A nanobody against the helical face of a DUF1801 domain

A phenylalanine sits in the middle of a helix on this target, a DUF1801 domain-containing protein from Flavobacteriia, with histidines and a leucine beside it and glutamates scattered around them. The binder facing it is a 121-residue nanobody. Every structure and binding outcome here is a computer prediction, not a measurement.

Target sequence: MNPVEEYIERKPPEERPLWHHLRFLILESGEGITEGIKYGLPFFMHHKKIWIYLNPIKGGVDVSFMDGVQFEGVQHLLRVDGRKRVGSYRVHSVESIVHEELELLIEAAHEFKRNKS

Starting nanobody: QVQLQESGGGLVQAGGSLRLSCAASGRTDSIEYMGWFRQAPGTEREFVAAIGVYFGRTYYADSVKGRFTISIDKAKNTVYLQMNSLKPEDTAVYYCAADVYGRGGFEPDYWGQGTQVTVSS

Modelled complex:
């Protein structure tokens, strides 16, 4: 079992579907995406560069975009909380995800990497 | 909770084309993957193709790559299998399949009833 799968399997059973679904969305969004554990959390790298990480919060998960402050047109969807670079999208359950919003953010994250490389 | 309904099967000559459809109904918001499997008499059901429903990544068995194309119409909750350059070996019952949240990977939870595809030489 890879380290991210192991991390999710350590969660209470009722929380695991949300973690697995977020992982699915991120990994299936494009090519060149890898995953690992960094700083005790699931991290996703885009062509070996840190890109997105998942941070547990009370009652949910923050999908944290390493460069989210710089995303054009979708910054209003992100929580910045005084951070200079990271923006986060907060979700509480699979059933409550607004998938259109999360898809736009993930696409913005891909576009950011394409423009920077 | 999810119902799958295939259509589009039939008889076609070798080298011909056929398009299968699979409409999903019920709790379709839970679906992560949709796809197709097939089974010829006396054989095991085998994977044909799958598509991730959010970003449209596609996966194909080696035996159909370049000949078959899977696609999705999210608005209709319908997946399609365009089958070109059909061979007698493609003769089988084709089953639509869907996989839902929280399972990891494509392990189908729901199956359609199947549609017969017969390719004559």
């Amino acid at each position: 079992m890879n380290p991210v799968e192991e991390y999710i399997e350590r969660k209470p059973p009722e929380e695991r579907p949300l973690w697995h679904h977020l992982r699915f969305l991120i990994l299936e969004s494009g090519e060149g995406i890898t995953e690992g554990i960094k700083y005790g959390l699931p991290f996703f790298m885009h062509h070996k560069k840190i890109w997105i990480y998942l941070n547990p919060i009370k009652g949910g998960v923050d999908v944290s975009f390493m460069d989210g402050v710089q995303f054009e047109g979708v910054q209003h969807l992100l929580r910045v909380d005084g951070r200079k670079r990271v923006g986060s999208y907060r979700v509480h359950s699979v059933e409550s995800i607004v998938h259109e919003e999360l898809e736009l953010l993930i696409e913005a994250a891909h576009e950011f990497k394409r423009n920077k490389s | 909770q999810v119902q799958l309904q295939e259509s589009g099967g039939g008889l076609v000559q070798a080298g011909g084309s056929l398009r299968l459809s699979c409409a999903a109904s019920g709790r379709t918001d839970s679906i992560e993957y949709m796809g197709w499997f097939r089974q010829a008499p006396g054989t095991e059901r085998e994977f044909v193709a799958a598509i991730g429903v959010y970003f449209g990544r596609t996966y194909y068995a080696d035996s159909v790559k370049g000949r078959f194309t899977i696609s999705i119409d999210k608005a209709k909750n319908t997946v399609y299998l365009q089958m070109n350059s059909l061979k007698p070996e493609d003769t089988a019952v084709y089953y639509c399949a869907a996989d839902v949240y929280g399972r990891g990977g494509f392990e189908p939870d729901y199956w359609g009833q199947g549609t017969q595809v017969t390719v004559s030489s």

Numbering runs sequentially along each chain, with no antibody scheme. That phenylalanine is the target's Phe24, and the nanobody starts with Glu32 and Tyr33 of CDR1 and Tyr54 of CDR2 against it. All mutations are in the nanobody, and each variant is made from and compared with the working design, the best one so far.

We begin with Phe55→Tyr in CDR2, where the phenylalanine lies among target Leu25, Glu28, Ser29, Glu103, Ile106 and Glu107. The predicted outcome is a large decline in binding. The variant cannot be placed on the target with confidence. Only a hydroxyl has been added, so the ring probably occupies a close-fitting spot that accommodates a polar tip poorly.

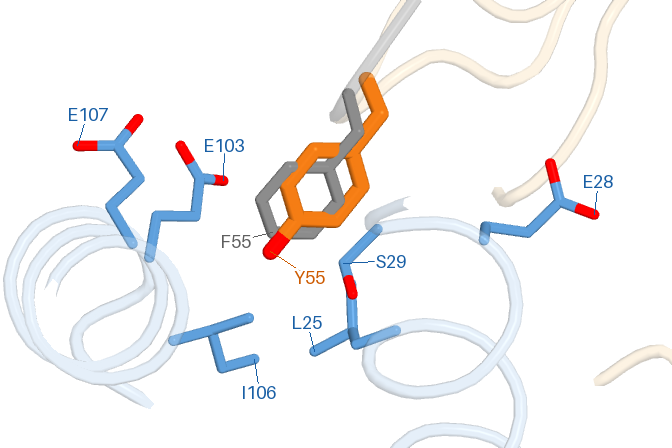
Phe55→Tyr among target Leu25, Glu28, Ser29, Glu103, Ile106 and Glu107, with the old side chain gray, the new one orange and target residues blue. Throughout, dashed lines are the polar contacts of just the one model drawn; the text goes by what most predictions agree on, which may be fewer bonds.

The next variant combines Tyr33→Asn with Tyr101→Glu and Gly102→Phe in CDR3. Tyr33 rests on target Phe24 and hydrogen-bonds to Glu28, Tyr101 lies against target His21 and Val94, and Gly102 grazes target Pro17 and His20. Binding is modelled as far looser, and no reliable pose emerges. Stripping out aromatic rings while adding acid near an acidic surface could be responsible, though the mutations cannot be separated.

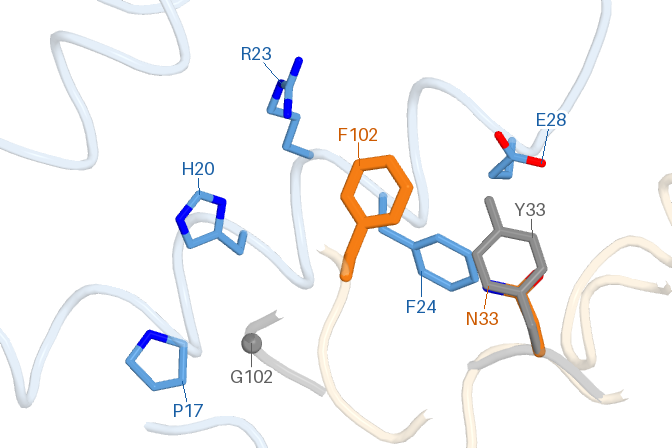
Gly102→Phe and Tyr33→Asn laid onto the earlier design's pose, near target Pro17, His20, Arg23, Phe24 and Glu28.

Tyr33→Gln, Tyr54→Asn and Tyr59→Leu come together. Tyr33 and Tyr59 each hydrogen-bond to target Glu28, while Tyr54 spreads over target His21, Phe24, Leu25 and His99. The predictions make this a much less potent binder. Its position on the target is uncertain, perhaps because so much ring surface disappears at once, along with the hydroxyls serving Glu28.

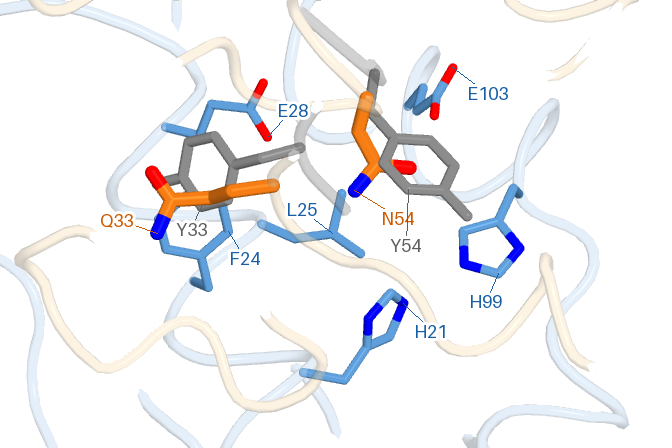
Tyr54→Asn and Tyr33→Gln with target His21, Phe24, Leu25, Glu28, His99 and Glu103.

Tyr33→Leu, Phe55→Trp and Arg57→Tyr alter residues that all touch target Glu28; Arg57 also hydrogen-bonds to the backbone of target Leu27. Computed affinity stands far below that of the working design. There is no trustworthy pose to inspect. An oversized tryptophan would fit the idea of limited room at 55, but either companion could contribute.

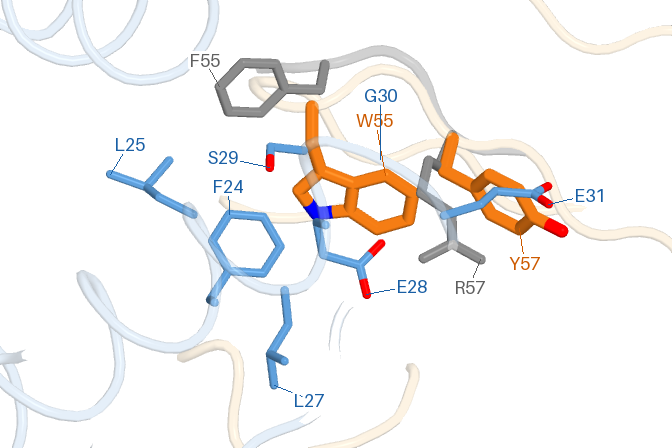
Phe55→Trp and Arg57→Tyr laid onto the earlier design's pose, beside target Phe24, Leu25 and Leu27 through Glu31.

Now take Glu32→His, Tyr33→Arg and Gly102→Gln. Glu32 hydrogen-bonds to target His21 and lies against Phe24, which Tyr33 also covers, while Gly102 makes little contact. The result is a predicted decline. His32 keeps the bond to His21, Arg33 forms a salt bridge with target Glu28, and Gln102 reaches both Glu28 and Phe24. But the nanobody shifts, taking Tyr54 off Phe24 and Tyr101 off target His21 and Val94. The new polar contacts apparently fail to pay for the lost packing.

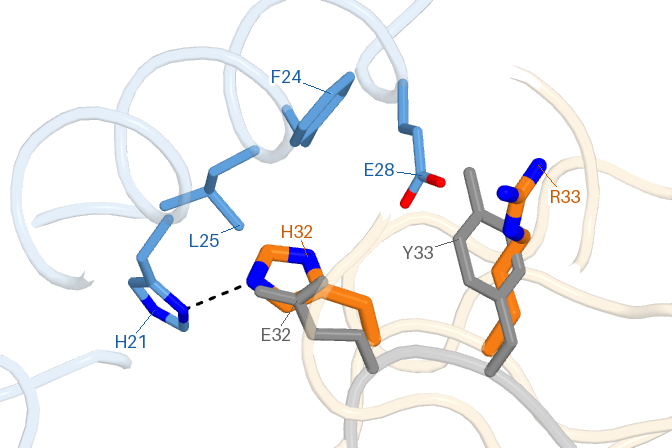
Glu32→His and Tyr33→Arg next to target His21, Phe24, Leu25 and Glu28.

Another variant pairs Asp29→Gln and Glu32→Leu in CDR1 with Tyr101→Thr. Asp29 has no steady partner, Glu32 sits on target His21 and Phe24, and Tyr101 on target His21 and Val94. This nanobody is expected to bind more tightly, and it becomes the working design. Gln29 hydrogen-bonds to the backbone of target Glu95 and leans on His99, Leu32 covers His21 and Phe24, and Thr101 only brushes target His20. The pose moves, bringing binder Arg27 into a salt bridge with Glu95 and drawing Tyr54 away from His21 and Phe24. Shedding acidic groups and laying a hydrocarbon on Phe24 both plausibly help, although credit belongs to the set.

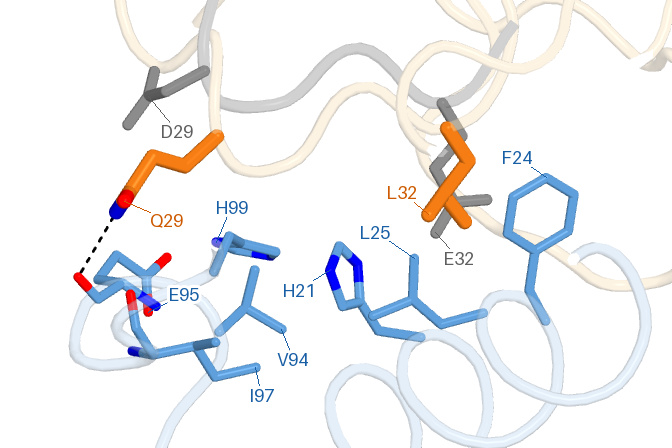
Glu32→Leu and Asp29→Gln facing target His21, Phe24, Leu25, Val94, Glu95, Ile97 and His99.

On this new background come Leu32→Pro, Tyr54→Ser and Arg57→Tyr. Leu32 covers target His21 and Phe24, Tyr54 now lies on target Leu25, His99 and Glu103 with a hydrogen bond to His99, and Arg57 rests on target Glu28. The mutations may render the binder far less potent, and the modelled complex has no dependable arrangement. Proline could distort CDR1, and serine is probably too short to fill the tyrosine's place.

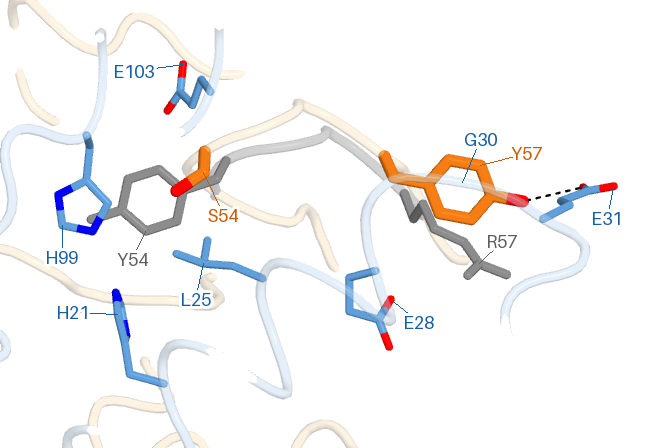
Arg57→Tyr and Tyr54→Ser with target His21, Leu25, Glu28, Gly30, Glu31, His99 and Glu103.

Arg27→Lys with Arg57→Tyr replaces the arginines that pair with target Glu95 and lie along target Glu28, respectively. Predicted affinity falls well below the working design's. Lys27 scarcely reaches Glu95, while Tyr57 settles on target Glu28, Ser29 and Gly30. The broader contact does not rescue the variant, which suggests that the lost salt bridge, the lost charge at 57, or both count for more.

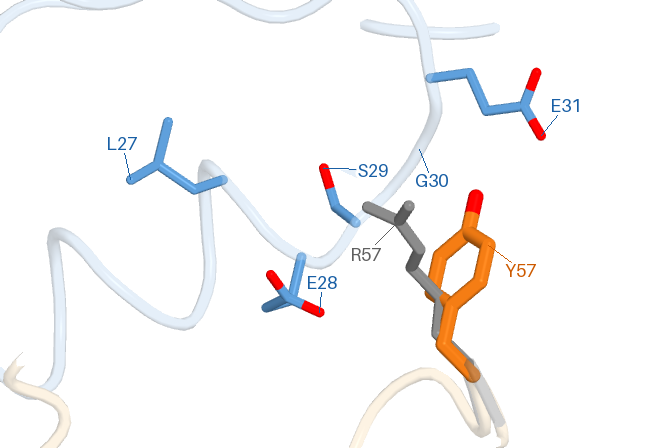
Arg57→Tyr beside target Leu27, Glu28, Ser29, Gly30 and Glu31.

Ser30→Ile, Thr101→Tyr and Pro108→Val act at the margins. Binder Ser30 lightly touches target His21 and Val94, Thr101 grazes target His20, and Pro108 has no steady contact. The computed outcome is a decline in binding. Ile30 gains target Val94 and Glu95, Tyr101 finds target Pro17, and Val108 stays clear. Meanwhile Leu32 and Tyr33 lose target Phe24, and Gln29 loses its backbone bond. Bulk at the edges may be levering CDR1 off the center.

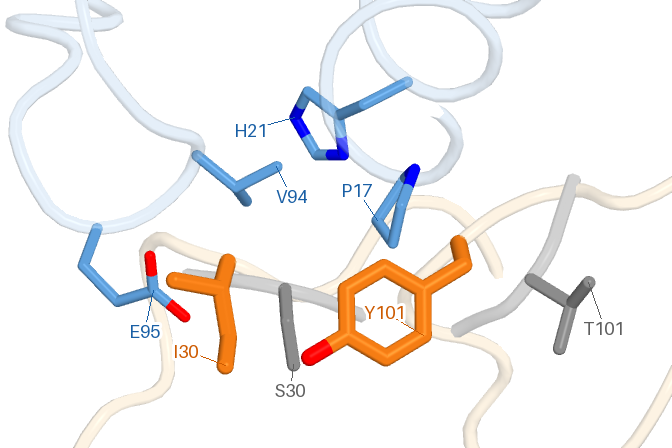
Ser30→Ile and Thr101→Tyr near target Pro17, His21, Val94 and Glu95.

Gln29→Arg and Tyr54→Glu change residues that both touch target His99, with Gln29 also bonded to the target's Glu95 backbone. Modelled binding is much looser. Position 29 now makes a backbone hydrogen bond with His99, and Arg57 gains salt bridges to target Glu28 and Glu31. Glu54 still touches target Leu25 and His99, but it brings a negative charge close to target Glu103. That repulsion and the missing ring are the likeliest costs.

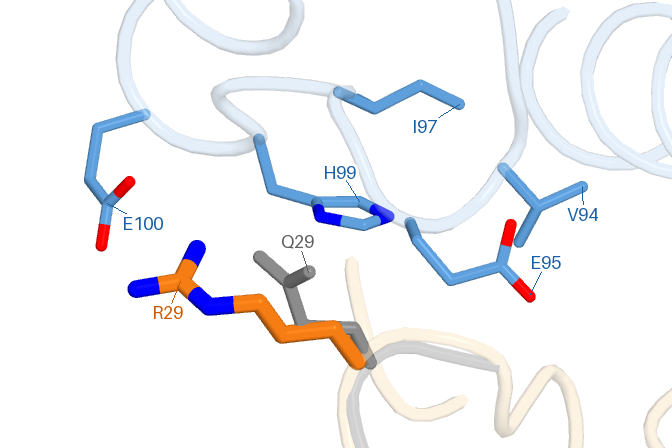
Gln29→Arg near target Val94, Glu95, Ile97, His99 and Glu100.

Gln29→Asp alone restores the starting residue where glutamine holds the target's Glu95 backbone and rests on His99. The reversion is predicted to make the binder less potent, with aspartate only skimming target His21, Val94, Glu95 and His99. Shorter and negatively charged, it seems a poor neighbor for Glu95. This supports a share for Gln29 in the earlier gain.

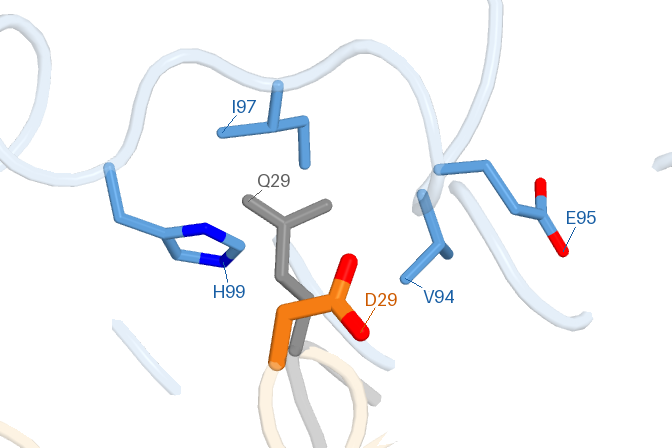
Gln29→Asp with target Val94, Glu95, Ile97 and His99.

In CDR3, Arg103→Leu replaces a side chain that lies on target His20 and forms a salt bridge with target Glu9. Expected affinity drops below that of the working design. Leucine keeps the His20 contact but cannot pair with Glu9, and Tyr33 slips off target Phe24. The arginine's charge or reach probably helps seat this side of the nanobody.

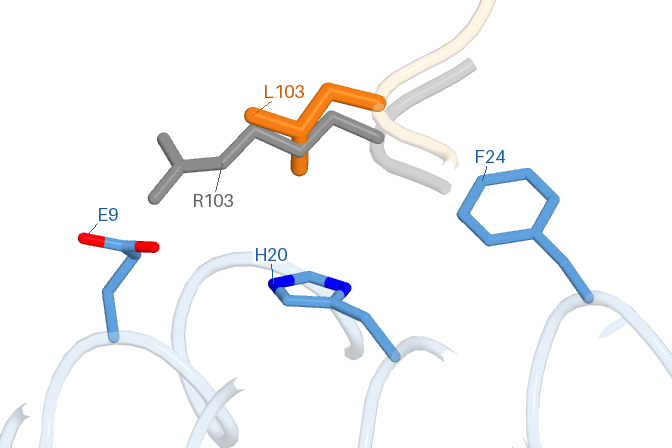
Arg103→Leu near target Glu9, His20 and Phe24.

Leu32→Phe, Arg57→Lys and Arg103→Ser change the contacts with target His21 and Phe24, with Glu28, and with Glu9 and His20, in that order. The prediction is a steep decline. Phe32 extends to target Leu25 and Phe55 picks up target Glu107, but Lys57 and Ser103 hardly engage anything. Arg27 and Gln29 lose their bonds to target Glu95, and Tyr33 leaves Phe24. Crowding at 32 and the loss of the arginines are both possible causes.

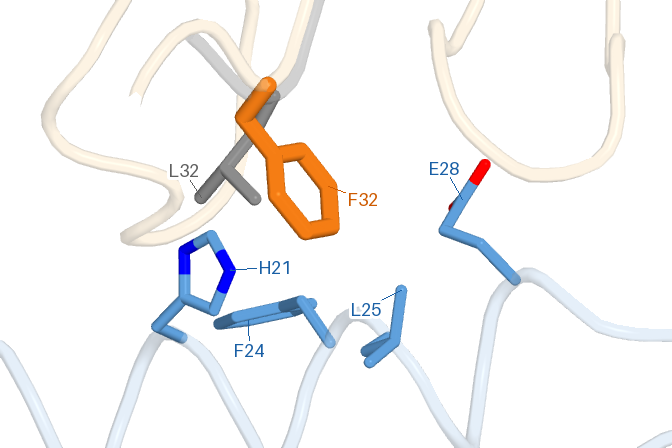
Leu32→Phe facing target His21, Phe24, Leu25 and Glu28.

Tyr54→Gln by itself tests the ring that lies on target Leu25, His99 and Glu103 and hydrogen-bonds to His99. The variant is likely a far looser binder. Glutamine still reaches Leu25 and His99 and makes a hydrogen bond to Glu103 instead, while binder Gln29 loses its backbone bond. A thin, flexible chain appears to be no substitute for the ring, consistent with the variants carrying Asn, Ser or Glu here.

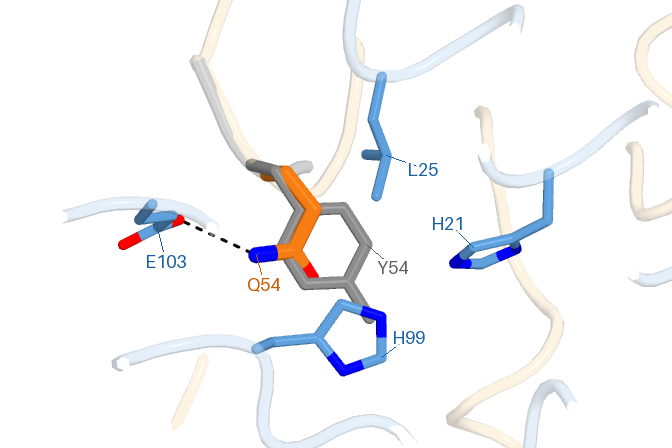
Tyr54→Gln among target His21, Leu25, His99 and Glu103.

Tyr33→Trp swaps a residue that rests on target Phe24 and hydrogen-bonds to target Glu28. The modelled effect is a more potent binder, and this becomes the working design. Trp33 keeps the Phe24 contact without the hydrogen bond. That bond is evidently dispensable, and better nonpolar contact with Phe24 may account for the gain.

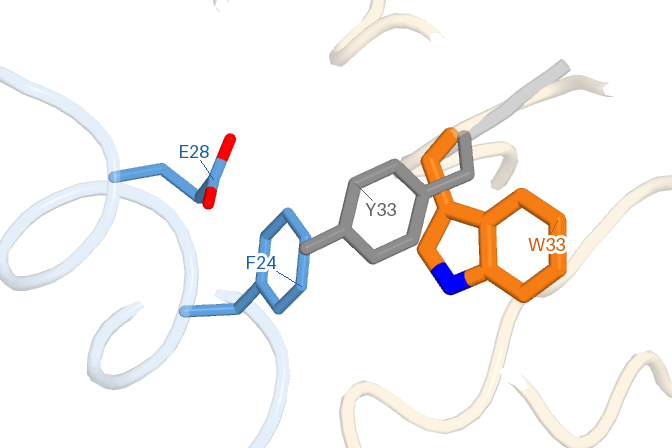
Tyr33→Trp beside target Phe24 and Glu28.

Gln29→Tyr follows, at a point where the glutamine only brushes target His21, Val94, Glu95, Ile97 and His99. Predicted affinity rises above that of the working design, and the tyrosine is carried forward. Its ring lies against target Val94 and Glu95, probably turning a loose association into steady packing without adding negative charge.

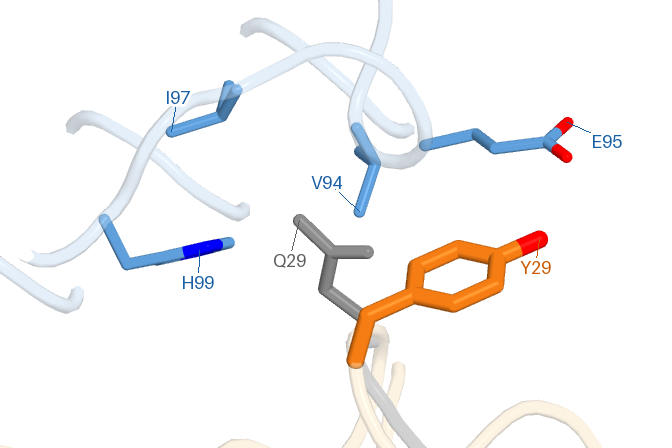
Gln29→Tyr with target Val94, Glu95, Ile97 and His99.

Trp33→Ile and Thr101→Gln replace the ring on target Phe24 and a residue just grazing target His20. The computed outcome is an improvement, and both are kept. Ile33 still sits on Phe24, and Gln101 is as peripheral as the threonine was, so the contacts explain neither the gain nor which mutation supplies it. They do suggest that position 33 need not be aromatic.

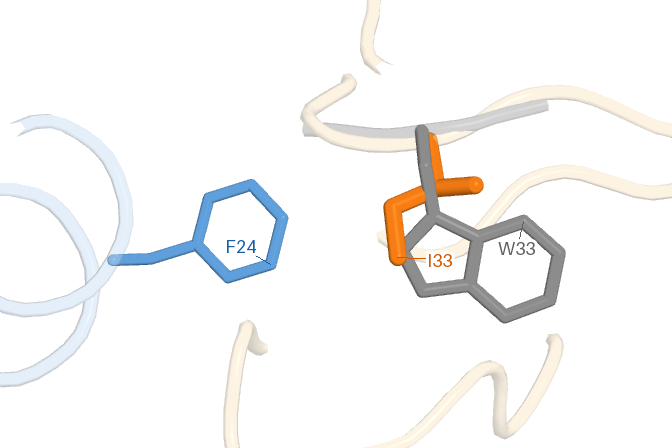
Trp33→Ile against target Phe24.

This is the best design of the run. It carries Asp29→Tyr, Glu32→Leu, Tyr33→Ile and Tyr101→Gln relative to the start, has a confidently modelled interface, and is predicted to bind far better.

Final nanobody: QVQLQESGGGLVQAGGSLRLSCAASGRTYSILIMGWFRQAPGTEREFVAAIGVYFGRTYYADSVKGRFTISIDKAKNTVYLQMNSLKPEDTAVYYCAADVQGRGGFEPDYWGQGTQVTVSS

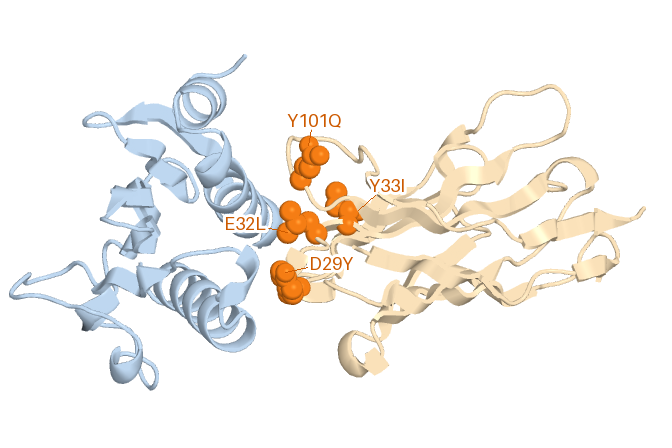
The final complex, with the target pale blue, the binder pale orange and side chains that differ from the start as orange spheres.

The predictions favor a binder that covers the target's Phe24 and Leu25 with nonpolar side chains and meets the surrounding glutamates with neutral or positive ones. Leu32 and a hydrophobic residue at 33, isoleucine in the best design, cover Phe24. In CDR2, Tyr54 spans target Leu25, His99 and Glu103, and Phe55 fits between target Leu25 and Ile106; even a single, modest substitution at either is heavily penalized. Tyr29 adds packing on target Val94 and Glu95, while Arg57 and Tyr59 attend to target Glu28.

The predictions also favor keeping Arg27, Arg57 and Arg103, though only Arg103 is changed on its own and none holds a steady salt bridge in the final model. Position 101 needs little contact. They disfavor acid at 29 or 54, a ringless residue at 54, anything larger than phenylalanine among the residues tried at 55, and new peripheral contacts that come at the cost of packing on the target's Phe24.